# Reading a nanobody's interface with a DUF4292 protein

The starting design is a 115-residue nanobody modelled against a DUF4292 domain-containing protein from Bacteroidota. All three of its binding loops (CDRs) touch the target, as does some framework. Every structure and outcome here is a computed prediction, with no laboratory measurement behind it.

Target: MEKSFTFLFLLPFFLFACQPASSEKAANGEEPETAEANPAAKGFNAAESDERAISIADSVMQAMGGRKAWDNIRLLQWDFFGRRTLLWDKFTGDVRIEIPADSSVYIVNINTLSGMAREGGRVVENPDTLRARIQRANSIWINDSYWLAMPFKLKDSGVALKYLGKDTTQAGAPAYVLQLTFQEVGDTPENKYHVYVDAATYLVRQWAYFAKASDQEPAFVTPWDDYQQYGKILLSGNRGKRELANIKVLEKVPEGAFVSLGVLLSE

Starting nanobody: EVQLVESGGGLVQTGDSLRLSCAASGSIVSRFETAWFRQAPGKQRELVARVDSYGSTFYADFAKVRFTISRDTAKQTVYLQMSSLRPEDTAVYYCAVDIPGIDYWGQGTQVTVSS

This is the structural model for those sequences.
Amino acid sequence: MEKSFTFLFLLPFFLFACQPASSEKAANGEEPETAEANPAAKGFNAAESDERAISIADSVMQAMGGRKAWDNIRLLQWDFFGRRTLLWDKFTGDVRIEIPADSSVYIVNINTLSGMAREGGRVVENPDTLRARIQRANSIWINDSYWLAMPFKLKDSGVALKYLGKDTTQAGAPAYVLQLTFQEVGDTPENKYHVYVDAATYLVRQWAYFAKASDQEPAFVTPWDDYQQYGKILLSGNRGKRELANIKVLEKVPEGAFVSLGVLLSE
Amino acid sequence: EVQLVESGGGLVQTGDSLRLSCAASGSIVSRFETAWFRQAPGKQRELVARVDSYGSTFYADFAKVRFTISRDTAKQTVYLQMSSLRPEDTAVYYCAVDIPGIDYWGQGTQVTVSS
């Protein structure tokens, strides 16, 4: 329900100096722009999440370009740490993964967990082996896409958000710290992230991964730096000593990308 | 901090067998993909074998017949059983683990196969 009460816009005349032109903007009668909605996924754990953490997550989405802009991106391509090249079709769930070091190409649909694979230069034909490779490819996509897109996924299914307070990144930036935990970890929901959100910009600037929530030290900490614009969204490629390189947003599926096991992306 | 310690290397003769071990800290072996790589003098490091967190294995062509990767998740240890060793297998052998996209490496163990 949008209620605009600018009915007092009026003034005539003649009368006159009671309507200061410059103070009209200070008059608070102007409606603010509505904030863009950022609805949580169905399985988001709102019950175990802090309201302030959710508010910060919504600000992160806005800083990254907004929920509508993210939902309208179809194809993301990137090189992960010099190890893999991924192409992800967000609209269909099709993912292509190329791993030059072992001459592997995987094509998987992340919704159906079906696909095809070439490994060591040979097409995987044994059904049990193929199922294992599709599972591995899905796990790679889960990991590698989280390194790229985590700021857009803070309210995804299975996530619980806690606000841990203010802190300073290793680079010295003031930040709000969010704890991310995941309920979809079967009988051991043990891992977590601490995500450092820049207090001035609301861009994620750093994260820490804990392999067990009880660990006193994270398994890794990396920055999230060098944000660049891709269409209407921002993406960060810098993780300190490592990078997500050759980041692309595509409008059209490259020919053969989800049907051919030949190398297409990492030439 | 992730720690990987290889052992079991040494000097052997052509045709011998060796078993390499990699002891990992924490619950690394049961939760993450682990692998053996090797690097001969003057050559690039190359994959020998890997085992994913579900226990599924992959072998490089040169290793497929003669080498076996295995793990003991109770001991958090990964093994490389090497048989029918040849001089071409002379290399430093490294254990590696992939912890959400970041690879960690042991310091390596030397295997030398004499003619």

Numbering runs sequentially along each chain rather than following an antibody scheme.

In CDR1, Arg31 and Glu33 form salt bridges with target Glu190 and Arg136, respectively. CDR2 lies against a target helix, with its Arg50 pairing with target Asp102 and Glu119. CDR3 meets the target's aromatic Trp147, Tyr209 and Phe220 and its positively charged Arg83, Arg84 and Arg242.

Each step makes substitutions in the best nanobody so far, called the parent, and is ranked against it.

## 1. p.Asp52Met

Q: What happens when methionine replaces an aspartate in CDR2?

A: The design ranks far worse. Asp52 only grazes target Arg136, yet the variant cannot be placed reliably on the target. A short acid may suit this positive neighbourhood or support the loop's shape.

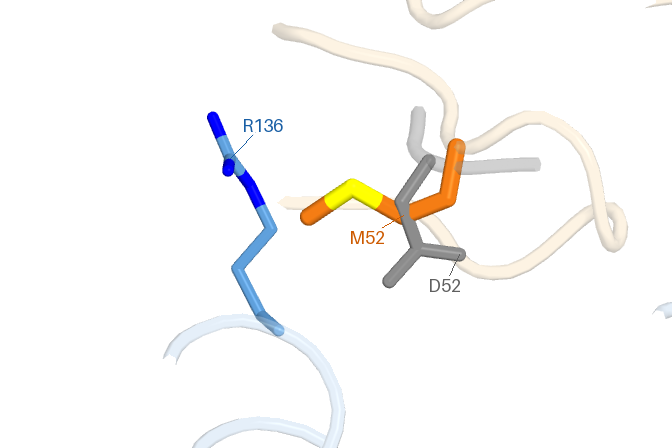
Close-up of p.Asp52Met by target Arg136, with the old side chain gray, the new one orange and target residues blue. Each close-up shows one of several predicted models, with close polar atoms joined by dashes; the text goes by what most predictions agree on, which may be fewer bonds.

## 2. p.Arg50Pro/p.Thr57Asp

Q: How does CDR2 respond to a proline and an aspartate together?

A: With a large predicted loss. In the parent, Arg50 bridges to target Asp102 and Glu119 and hydrogen-bonds to target Tyr106, while Thr57's backbone bonds to target Arg133. The variant has no dependable pose. Losing those bridges is a plausible cause, but neither substitution is tested alone.

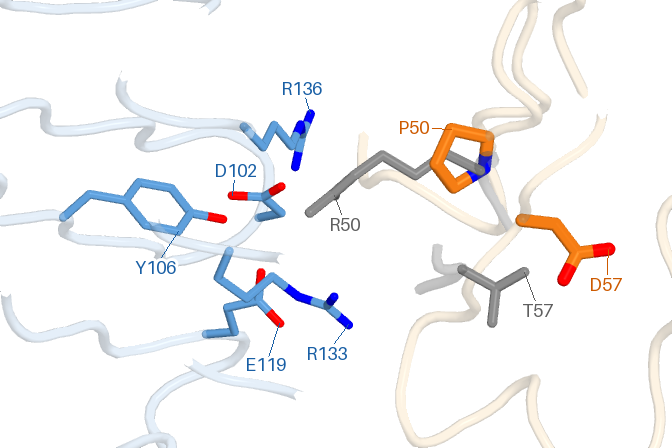
The p.Arg50Pro/p.Thr57Asp pair with target Asp102, Tyr106, Glu119, Arg133 and Arg136.

## 3. p.Asp52Tyr

Q: What about tyrosine at position 52?

A: It ranks worse. The light touch on target Arg136 again gives way to an uncertain placement. Both replacements are larger and uncharged, suggesting that aspartate's size or charge matters.

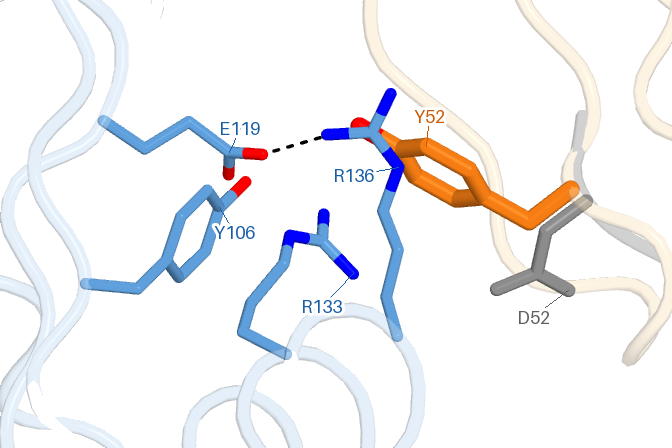
The p.Asp52Tyr site with target Tyr106, Glu119, Arg133 and Arg136.

## 4. p.Tyr104Leu

Q: How does leucine compare with the tyrosine ending CDR3?

A: It brings a predicted loss. Tyr104 hydrogen-bonds to the backbone of target Ala219, whereas the leucine variant finds no convincing pose. Either the missing ring or the missing hydroxyl could be responsible.

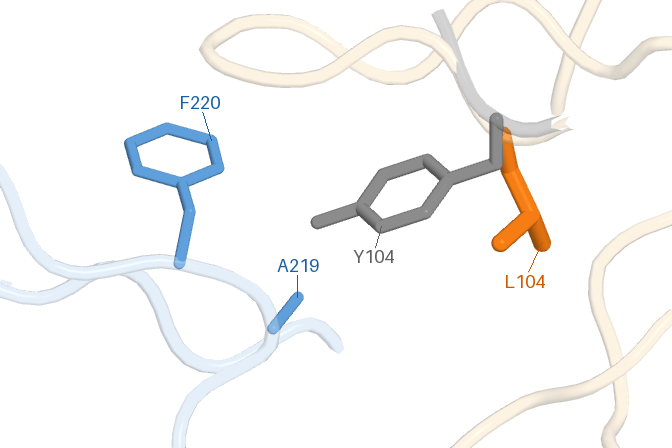
The p.Tyr104Leu variant laid onto the parent's pose, beside target Ala219 and Phe220.

## 5. p.Tyr54Phe

Q: What does removing a tyrosine hydroxyl in CDR2 do?

A: It gives a predicted gain, and this becomes the parent. Tyr54 rests against target Gln135, while Phe54 also packs against Ser139 on the same target helix. The plain ring may settle more snugly there.

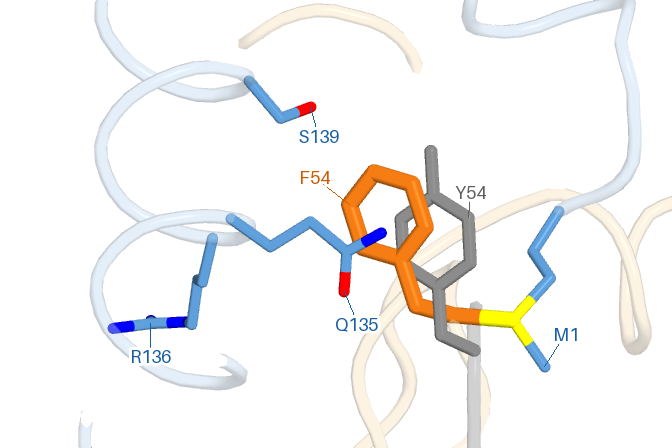
The p.Tyr54Phe site with target Gln135, Arg136 and Ser139.

## 6. p.Ser53Ile

Q: And isoleucine for the serine next door?

A: The ranking is about level, so the parent stays. Both residues merely brush target Ser139, and the added hydrophobic bulk apparently finds little to grip.

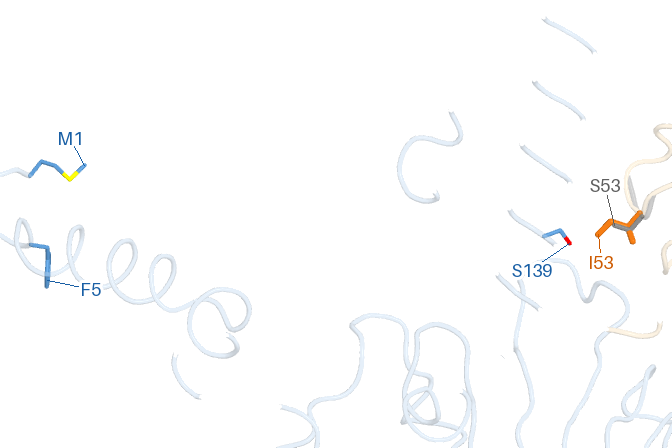
The p.Ser53Ile site with target Met1, Phe5 and Ser139.

## 7. p.Arg31Gln/p.Tyr104Phe

Q: What if CDR1 sheds a charge and CDR3 a hydroxyl?

A: The result is roughly a tie, and neither is kept. Gln31 retains the hydrogen bond to target Ala211's backbone but loses the salt bridge to target Glu190. Phe104 gives up its hydrogen bond and only skims target Ala219 and Phe220, while binder Ile99 gains packing against the latter. Read alongside step 4, this suggests the ring at 104 matters more than its hydroxyl.

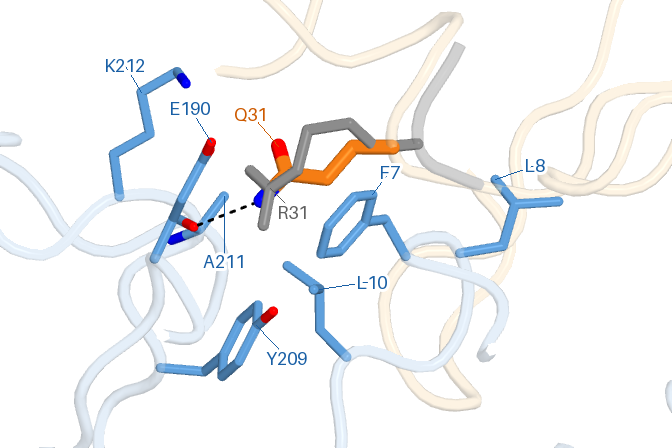
The p.Arg31Gln site with target Glu190, Tyr209, Ala211 and Lys212.

## 8. p.Phe54Leu

Q: How does leucine fare at CDR2 position 54?

A: Far worse than the parent. Packing against target Gln135 and Ser139 dwindles to a faint contact with Gln135, and the nanobody shifts. Hydrophobicity alone seems insufficient on this helix, which may prefer a broad aromatic face.

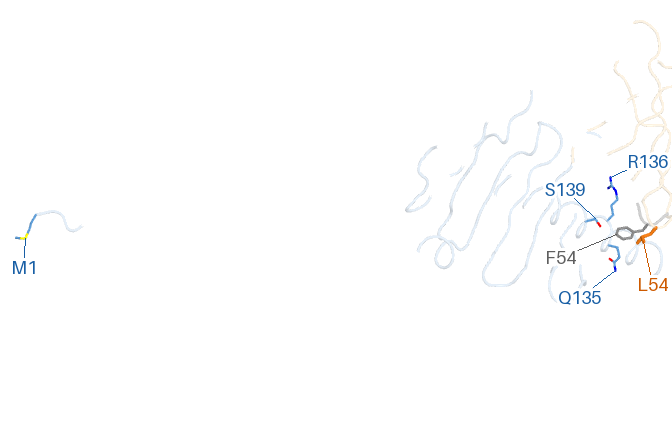
The p.Phe54Leu site with target Gln135, Arg136 and Ser139.

## 9. p.Ile99Leu/p.Asp103Glu

Q: What comes of two conservative substitutions in CDR3?

A: The pair ranks better and is carried forward. Leu99 lies against target Tyr209, as isoleucine does. The parent's Asp103 now scarcely reaches target Arg83 and Arg242, but Glu103 packs against Arg83 and forms a salt bridge with it. The longer reach may help, though the two contributions cannot be separated.

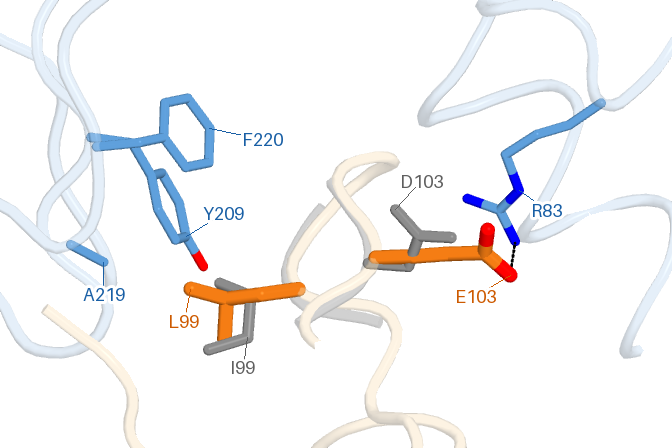
The p.Ile99Leu/p.Asp103Glu pair with target Arg83, Tyr209, Ala219 and Phe220.

## 10. p.Pro100Ala

Q: What happens when CDR3's proline becomes alanine?

A: A predicted gain makes this the new parent. Ala100 keeps the backbone hydrogen bond to target Trp147 and the packing against target Tyr209, adding a backbone bond to target Asn143 and contact with target Phe220. Binder Leu99 now also meets target Ala219 and Phe220. Removing proline's ring frees a backbone NH and may let the loop fit more closely.

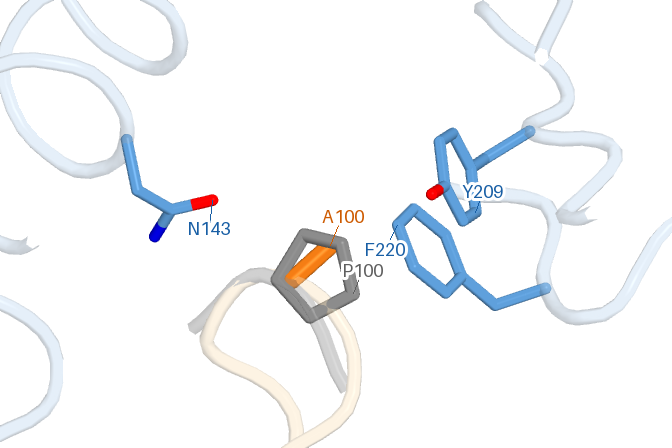
The p.Pro100Ala site with target Asn143, Tyr209 and Phe220.

## 11. p.Phe58Tyr/p.Ile102Trp

Q: How do tyrosine in CDR2 and tryptophan in CDR3 fare together?

A: They rank far worse. Phe58 packs against target Asp102 and Glu119, but Tyr58 holds no stable contact. Ile102 nestles against target Trp147, Phe220 and Arg242, whereas Trp102 only grazes target Arg83 and Arg242. The nanobody moves, its Arg50 loses its salt bridges, and its Glu33 switches from target Arg136 to Arg83. Tryptophan may be too bulky, but either substitution could contribute.

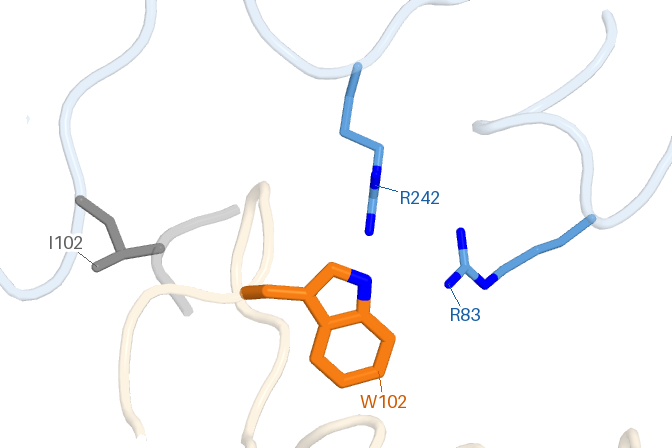
The p.Ile102Trp site with target Arg83 and Arg242, the parent laid onto the new pose.

## 12. p.Ser53Arg

Q: What does a long, positive side chain do at position 53?

A: The ranking hardly moves, and serine stays. In this parent Ser53 lightly touches target Glu2, while Arg53 packs against target Asp187 and hydrogen-bonds to its backbone. The contacts do not explain why no gain follows.

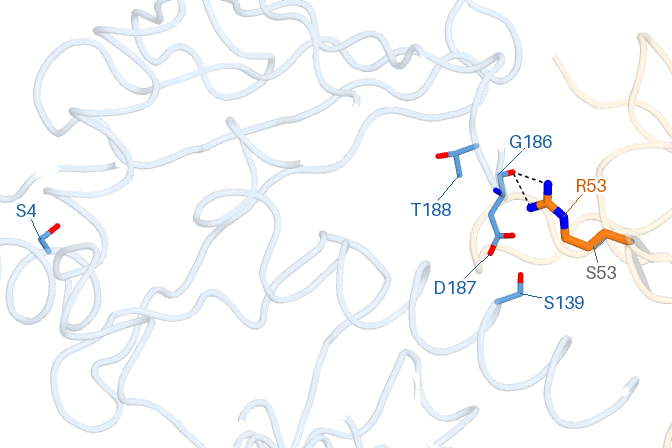
The p.Ser53Arg site with target Ser139, Gly186, Asp187 and Thr188.

## 13. p.Thr57Gln

Q: How does glutamine compare with threonine in CDR2?

A: About the same, so the parent stands. Both hydrogen-bond to target Arg133 through their backbone, which probably explains why this swap matters little.

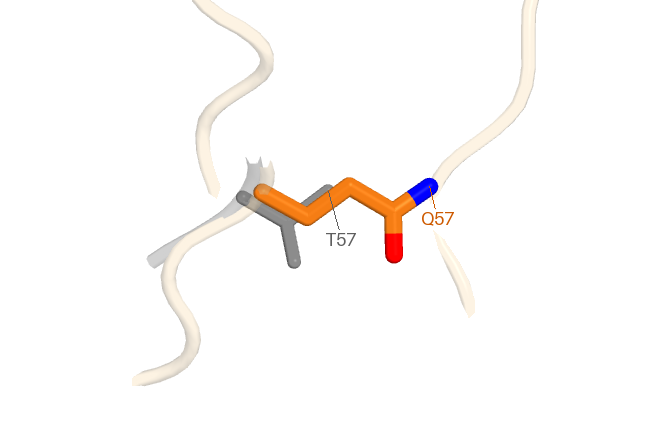
The p.Thr57Gln site, with no target residue near enough to draw.

## 14. p.Gly101Glu

Q: What if CDR3's glycine becomes an acid?

A: The predicted loss is large. Gly101's backbone hydrogen-bonds to target Arg83, and with glutamate no reliable pose emerges. Despite the nearby positive charges, the loop may need glycine's small size or unusual backbone angles.

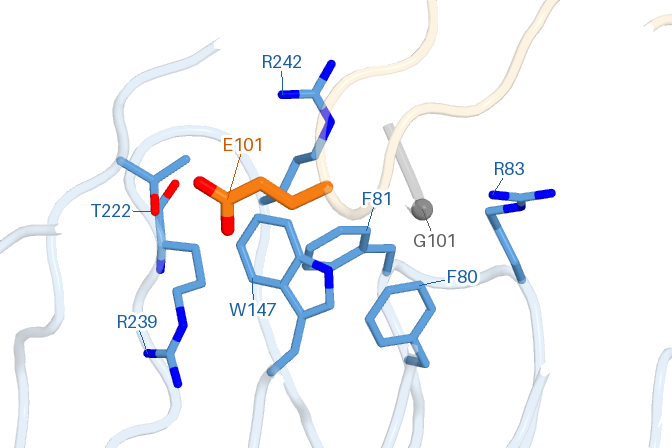
The p.Gly101Glu variant laid onto the parent's pose, near target Phe81, Arg83, Trp147 and Arg242.

## 15. p.Ser53Leu/p.Phe58Trp

Q: What do two larger, hydrophobic side chains do in CDR2?

A: They leave the ranking essentially unchanged, and neither is adopted. Position 53 trades a glancing contact with target Glu2 for one with Ser139. At 58, the ring's packing moves from target Asp102 and Glu119 to Arg133, possibly an even exchange.

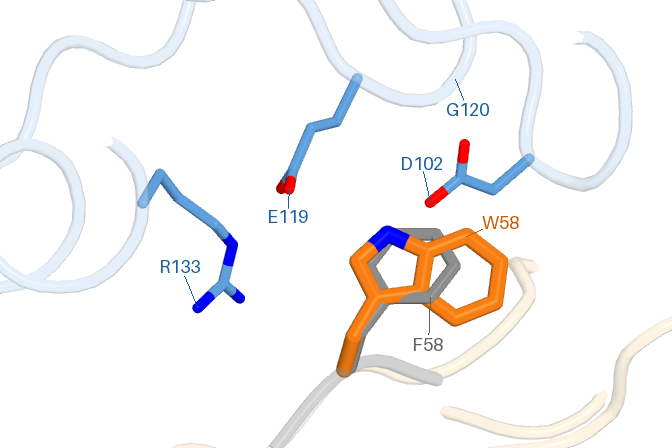
The p.Phe58Trp site with target Asp102, Glu119, Gly120 and Arg133.

## What this target wants

The best design comes from step 10. It carries p.Tyr54Phe/p.Ile99Leu/p.Pro100Ala/p.Asp103Glu, ranks far better than the start and has a confidently predicted interface.

Final nanobody: EVQLVESGGGLVQTGDSLRLSCAASGSIVSRFETAWFRQAPGKQRELVARVDSFGSTFYADFAKVRFTISRDTAKQTVYLQMSSLRPEDTAVYYCAVDLAGIEYWGQGTQVTVSS

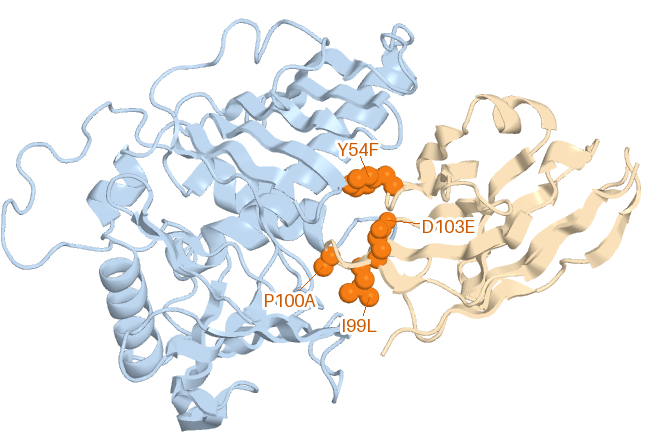
The whole final complex, target pale blue and binder pale orange, with side chains that differ from the start as orange spheres.

The predictions favor a CDR3 that lays modest hydrophobic side chains (Leu99, Ala100 and Ile102) against the target's aromatic patch. Acids flank them: Asp98 pairs with target Arg83 and Arg84, and Glu103 with Arg83. Glycine appears preferable at 101, as does an aromatic ring at 104.

In CDR2, they favor phenylalanine at 54 against the helix and aspartate at 52. The best model also keeps the salt bridges of binder Glu33 and Arg50, though neither residue is tested alone. Position 53 tolerates varied side chains without a predicted gain.

The substitutions to avoid, on this evidence, are larger uncharged residues at 52, leucine at 54 or 104, and glutamate at 101. The pairs p.Arg50Pro/p.Thr57Asp and p.Phe58Tyr/p.Ile102Trp are also disfavored.